Mutating a nanobody against glycerophosphoryl diester phosphodiesterase

The target is glycerophosphoryl diester phosphodiesterase from Burkholderiales.

Target sequence: MVARHAARLWHGAAVPPLLSSFDIAALEGAMQSQPELPRGLLLEELWSGWLETALRLGCVAVICDYALWNPSSVTQAKNAGLRTLSYTVNDELQAQRLIDLGTHGIITDRVDLFSPA

Starting nanobody, numbered sequentially along the chain: DVQLQASGGGSVQAGGSLRLSCVASQNIDDDYAVGWYRQVPGSQRERVALISLGYTHYAGSVEGRFTISRDNAKNSIYLQMNNLKPEDSAVYYCRASSENGYWGQGTQVTVSS

Structure prediction before any mutation:
């Protein structure tokens, strides 16, 4: 099961909603059934190989728990051409930290549930 | 695949300490992120402590009181909980994650006033 999430960038134009999930199998299904739709990998933990997994899934973004981004992980994702997004950011100081780290933005409310075939 | 067995829960008075242990059925190495989560009935599961790519993260409510550690030789993850408060009462779950994530069955911690 994947969900569509709106992304809000700190700078730049609006982006289309992302098909995003913590479940790699669900993203694999979405990639196979609707490869044209942009995907995001949701991560609650950073484990070895997280970047390679996002790239293998053809993701356009990685969405981490806000506390997990650091200069190294942000740099790695950006160098690979990925948007760096965060959840759940409700605190102005947390948002400023993420801006200062050079992340691209946040995800916001879920717009619908999507079940790839 | 990986089975996780959590233990060490129990009842303790406020101000006391407990040490939780979690043993994995297979070798878990530093490629895995490891953590402890807790859940009170009716609430979402909360991440309490995490070791992720060599970095340690704690929920603000437990920072300075709880310490996560891992012993890869023993396939074990620990949570030392000091200066326990009644609001720390919950079922605690260990987790080990890579592309696949695994949960332990939980162990109850009850802190009385």
């Amino acid at each position: 099961m994947v969900a569509r999430h709106a992304a809000r960038l700190w700078h730049g134009a609006a982006v289309p909603p992302l098909l995003s999930s913590f479940d790699i199998a669900a993203l694999e299904g979405a990639m196979q059934s609707q490869p044209e739709l942009p995907r995001g990998l949701l991560l609650e933990e950073l484990w070895s190989g997280w970047l390679e997994t996002a790239l293998r899934l053809g993701c356009v973004a990685v969405i981490c728990d806000y506390a997990l981004w650091n200069p190294s992980s942000v740099t790695q994702a950006k160098n690979a051409g990925l948007r760096t997004l965060s959840y759940t950011v409700n605190d102005e100081l947390q948002a400023q930290r993420l801006i200062d780290l050079g992340t691209h933005g946040i995800i916001t409310d879920r717009v619908d549930l999507f079940s790839p075939a | 695949d990986v089975q996780l067995q959590a233990s060490g829960g129990g009842s303790v008075q406020a101000g006391g300490s407990l040490r939780l242990s979690c043993v994995a059925s297979q070798n878990i190495d530093d490629d895995y992120a490891v953590g402890w989560y807790r859940q009170v009935p009716g609430s979402q599961r909360e991440r309490v402590a995490l070791i992720s790519l060599g970095y340690t993260h704690y929920a603000g409510s437990v920072e300075g009181r709880f310490t996560i550690s891992r012993d890869n030789a023993k396939n074990s993850i620990y949570l030392q909980m000091n200066n326990l408060k009644p609001e720390d009462s919950a079922v605690y779950y260990c987790r080990a994650s890579s592309e696949n994530g695994y949960w332990g069955q939980g162990t109850q911690v009850t802190v009385s006033s």

All structures and binding effects described here come from computation, and none has been measured.

What does A33->K do to the starting design, our first template? The nanobody's A33, in CDR1, rests against the target's E45. The candidate is predicted to bind far more weakly, and no reliable bound structure emerges. Lysine might seem a natural partner for glutamate, but its long side chain probably lacks room where alanine's methyl group fits.

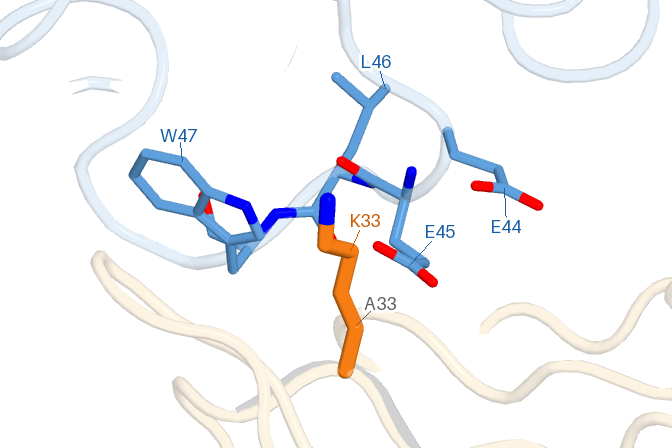
A33->K is overlaid on the template's pose near target E45 and W47, with the old side chain gray, the new one orange and the target blue. In every panel, a dashed line is a polar contact in that particular model; a bond that most other predictions lack is treated as absent in the text.

How does S52->R fare in CDR2? This serine forms a hydrogen bond with the backbone of target L46. Predicted affinity falls sharply, leaving the placement of the nanobody uncertain. Reaching a backbone takes a close approach, which likely suits a short hydroxyl side chain much better than a bulky arginine.

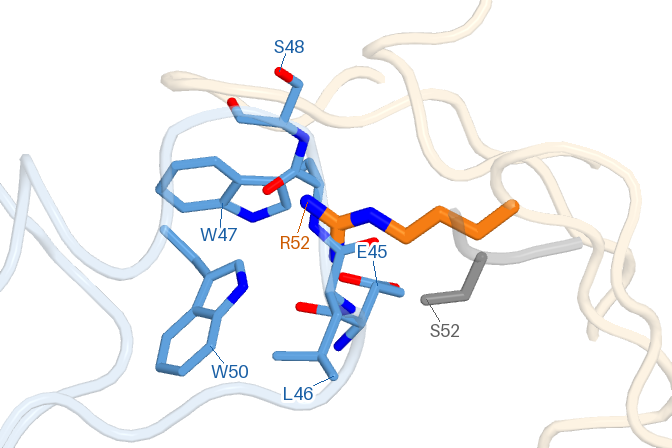
S52->R is overlaid on the template's pose beside target L46, W47 and S48.

What about S97->L in CDR3? The nanobody's S97 donates a hydrogen bond to target E45. With leucine there, the model predicts much weaker binding and finds no convincing pose. A hydrocarbon side chain cannot replace that bond, so the glutamate may be left partly covered and short of a partner.

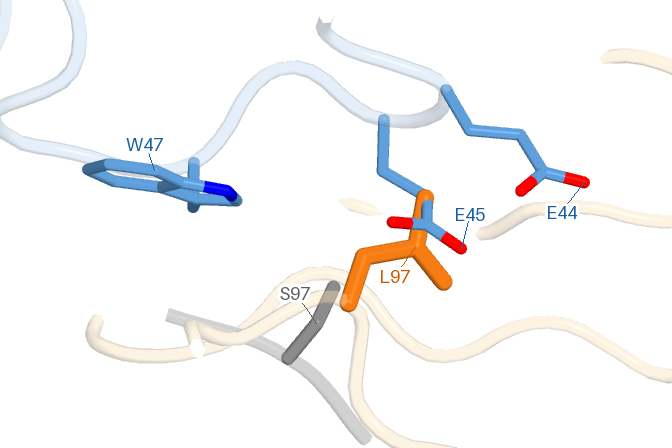
S97->L is overlaid on the template's pose near target E44, E45 and W47.

What happens with L53->F? In the template, this CDR2 leucine lies across target L46, W47 and S48. The candidate is predicted to bind far more weakly, with no dependable docking arrangement. Both residues are hydrophobic, so shape is the likely issue: a rigid, flat ring may not settle where a branched leucine does.

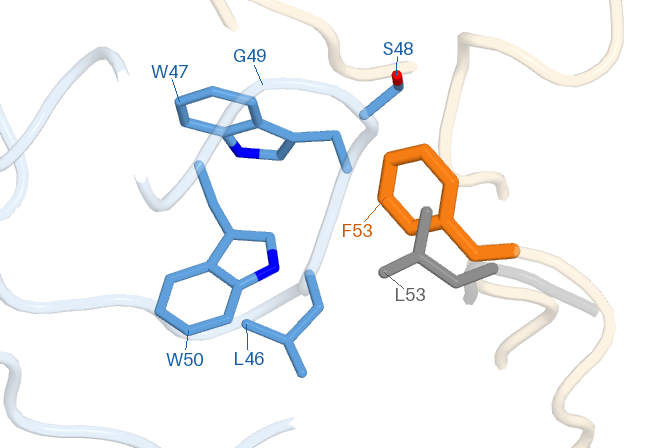
L53->F is overlaid on the template's pose alongside target L46, W47 and S48.

Does S98->V change things? The nanobody's S98, in CDR3, uses its backbone to hydrogen bond with target W47. Predicted affinity drops steeply, and the complex cannot be modelled with confidence. Valine keeps the same backbone atoms, so the contact alone does not explain this, though branching close to the backbone could alter the loop's shape.

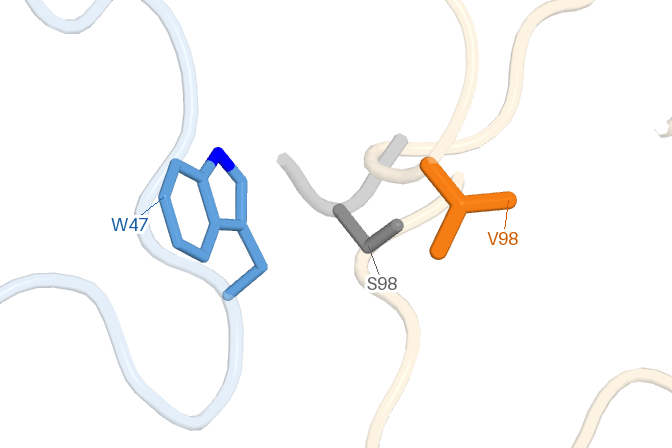
S98->V is overlaid on the template's pose next to target W47.

How does S97->M compare with the template? It replaces the CDR3 serine that hydrogen bonds to target E45. Much weaker binding is predicted, again without a trustworthy pose. Methionine is more flexible than leucine but has no donor to offer a carboxylate either, which suggests that this position needs more than an adaptable shape.

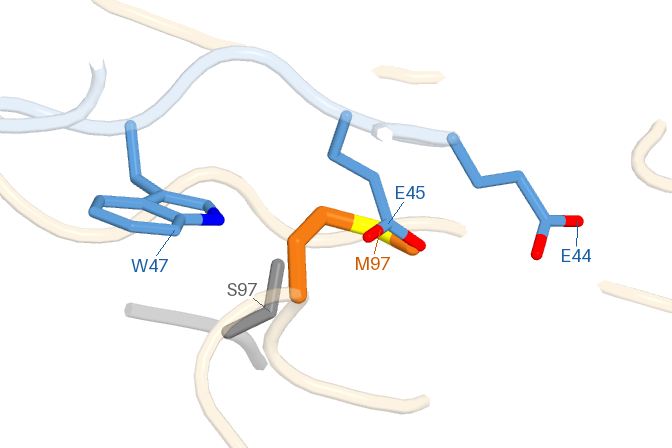
S97->M is overlaid on the template's pose near target E44, E45 and W47.

What comes of Y55->S? The nanobody's Y55, in CDR2, only grazes target N70. This candidate is predicted to bind more tightly, and it becomes the template. The serine has no lasting contact with the target. Elsewhere, the nanobody's framework Y37 loses its hydrogen bond to target E44, and its L53 no longer rests on target S48. These contacts do not explain the gain. Perhaps removing a large, little-used ring lets the loop sit more comfortably.

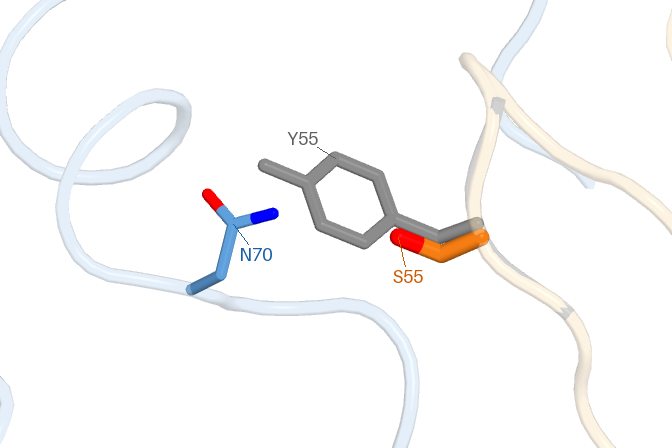
Y55->S is shown with target N70.

With Y55->S carried forward, what is the effect of S97->Y? The CDR3 serine's partner is still target E45. Predicted affinity falls a long way, and no clear binding mode is found. Tyrosine retains a hydroxyl but holds it at the far end of a stiff ring, probably in the wrong place for the glutamate.

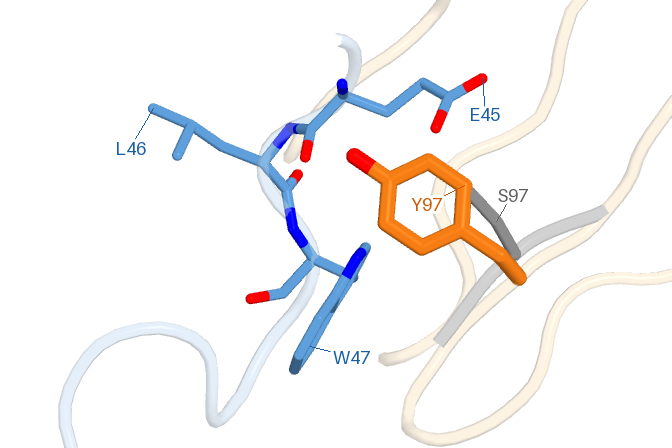
S97->Y is overlaid on the template's pose near target E45, L46 and W47.

What does D31->I do in CDR1? The nanobody's D31 sits against target S48 and makes two hydrogen bonds to it, one of them between the backbones. The candidate is predicted to bind much more weakly, and its position on the target is unresolved. Isoleucine cannot hydrogen bond through its side chain, and its branched bulk may disturb the backbone pairing too.

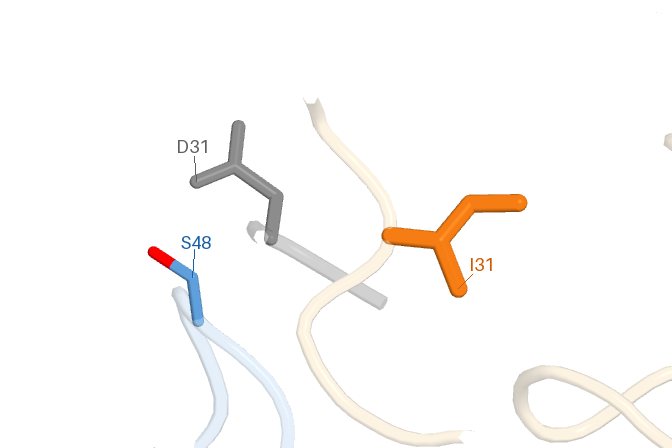
D31->I is overlaid on the template's pose beside target S48.

How about E99->Y in CDR3? This glutamate lies against target I24, W47 and T53, hydrogen bonds to T53 and forms a salt bridge with R56. Predicted affinity falls substantially. The tyrosine does engage the target, touching I24, T53 and R56 and hydrogen bonding to E28 and R56. However, the salt bridge, the bond to T53 and the contact with W47 are gone, and the new neutral interactions apparently cannot make up for them.

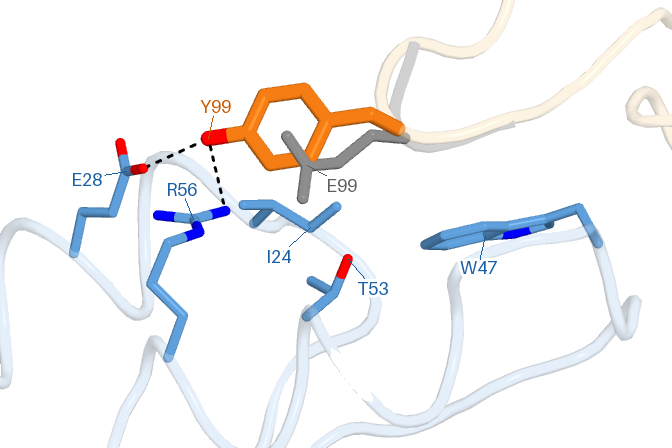
E99->Y is shown among target I24, E28, W47, T53 and R56.

Where does S97->N lead? It swaps the CDR3 serine bonded to target E45 for another small polar residue. The prediction is for far weaker binding, with no credible bound arrangement. Asparagine can donate hydrogen bonds, so polarity alone seems insufficient. Its amide may have the wrong reach or angle.

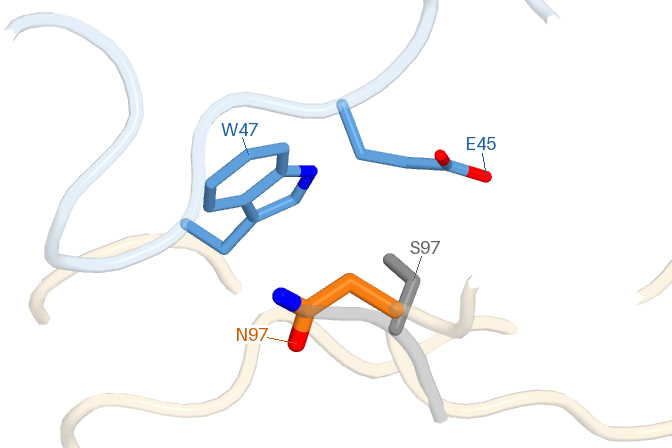
S97->N is overlaid on the template's pose near target E45 and W47.

What follows from A33->P? In the current template, this CDR1 alanine touches both E45 and W47 of the target. The candidate is predicted to bind far more weakly. It also docks differently, with the proline against target L93 and R97, so these contacts do not represent a better fit at the original site. Proline restricts the backbone and removes its amide hydrogen, which may upset the original binding surface.

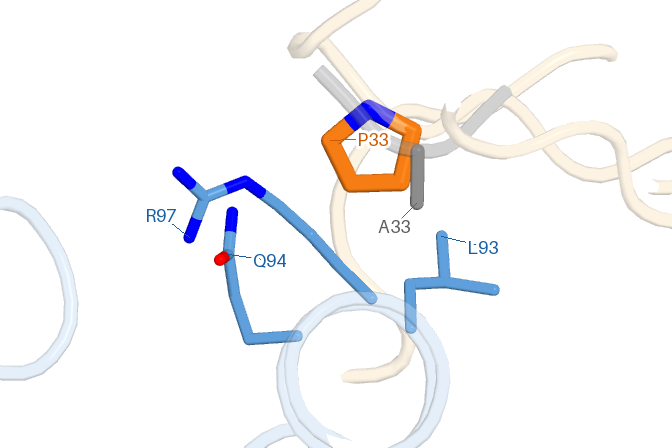
A33->P is shown near target L93, Q94 and R97, with the earlier nanobody overlaid on the new pose.

What does reversing a charge with E99->R do? The template's CDR3 glutamate pairs with target R56, hydrogen bonds to T53 and also touches I24 and W47. Predicted affinity falls steeply. Arginine keeps the contacts with I24 and W47 and a hydrogen bond to T53, but it puts a positive charge close to R56. With so much else preserved, the switch from attraction to repulsion is the likely cause. Together with the tyrosine result, it points to a need for negative charge here.

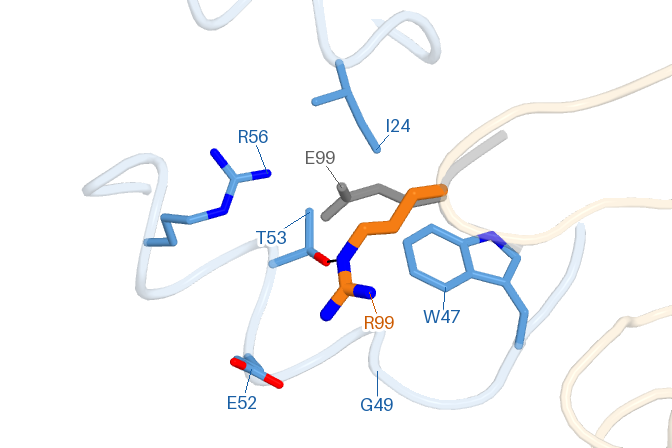
E99->R is shown with target I24, W47, T53 and R56.

How does the nanobody respond to R95->L? Its R95, in CDR3, lies against target E45 and forms a salt bridge with it. Binding is predicted to be much weaker, and the model settles on no reliable pose. Leucine could supply some nonpolar contact, but it cannot balance the glutamate's charge, which is probably the arginine's main job.

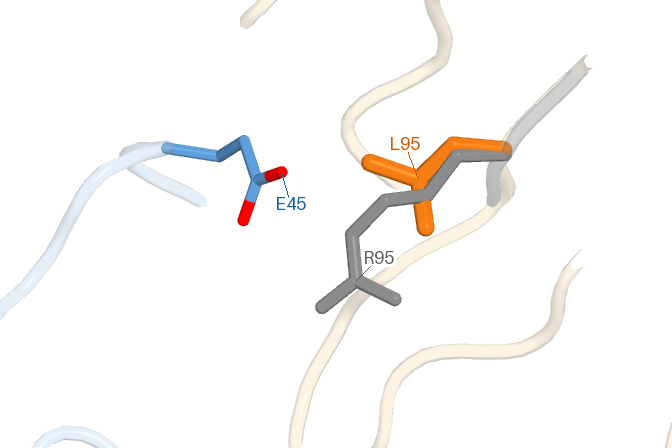
R95->L is overlaid on the template's pose next to target E45.

And what of S97->R? The CDR3 serine being replaced offers a hydrogen bond to target E45. Predicted affinity rises, and this candidate becomes the template. The arginine forms a salt bridge with E45 and lies against both E45 and W47. Elsewhere, the nanobody's L53 regains its contact with target S48, while its S98 loses the backbone hydrogen bond to W47 and its E99 comes near the like-charged target E28. The added charge pairing likely outweighs these costs. Leucine, methionine, tyrosine and asparagine all lack arginine's combination of positive charge and flexible reach.

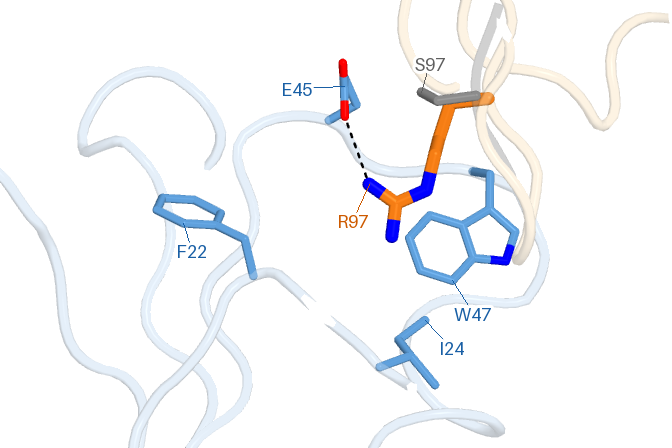
S97->R is shown with target F22, I24, E45 and W47.

On a template carrying Y55->S/S97->R, what does L53->Q do? This CDR2 leucine covers target L46, W47 and S48. The candidate is predicted to bind more weakly. Glutamine touches only L46, and the nanobody's E99 loses both its contact with target W47 and its hydrogen bond to T53. A polar amide seems a poor substitute on this largely nonpolar patch. Considered alongside phenylalanine, it suggests that leucine's shape and hydrophobicity both matter.

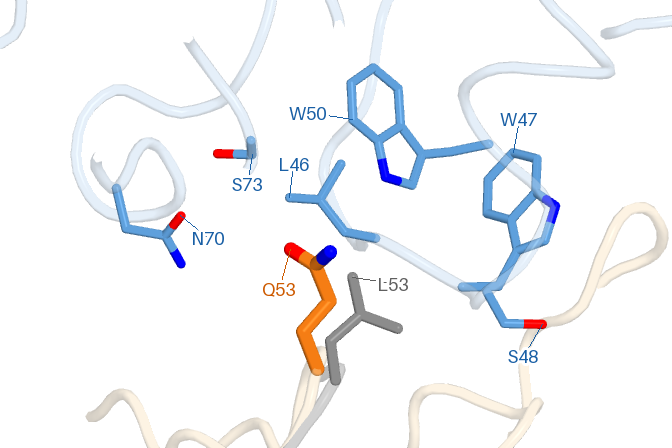
L53->Q is shown beside target L46, W47 and S48.

The best design overall carries Y55->S/S97->R. It has a confidently modelled interface and is predicted to bind far more tightly than the starting nanobody.

Its sequence is: DVQLQASGGGSVQAGGSLRLSCVASQNIDDDYAVGWYRQVPGSQRERVALISLGSTHYAGSVEGRFTISRDNAKNSIYLQMNNLKPEDSAVYYCRARSENGYWGQGTQVTVSS

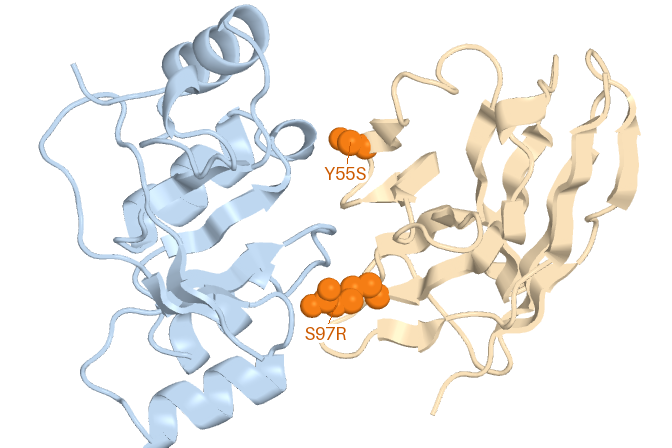
The whole final complex is shown with the target pale blue, the nanobody pale orange and the side chains changed by Y55->S/S97->R as orange spheres.

The predictions favor a binder that closely follows the target loop from E44 to S48. Target E45 is the focus, met by arginines at nanobody positions 95 and 97, a hydrogen bond from Y37, and packing from A33 and L50. Along the rest of the loop, they favor a small hydrogen-bonding serine at 52 for the backbone of target L46, leucine at 53 over L46, W47 and S48, and aspartate at 31 for S48. Position 99 does best as a glutamate facing target T53 and R56, while a small serine is preferred to tyrosine at peripheral position 55. The nanobody's R47 also pairs with target D65, and its H57 touches target L68, although neither these two nor Y37 and L50 were varied.

The predictions argue against lysine or proline at nanobody position 33, arginine at 52, phenylalanine or glutamine at 53, isoleucine at 31 and valine at 98. They also disfavor giving up the salt bridges to target E45 and R56. Opposite charge appears to help where the side chain has room to reach its partner, while the close contacts are best left to small residues.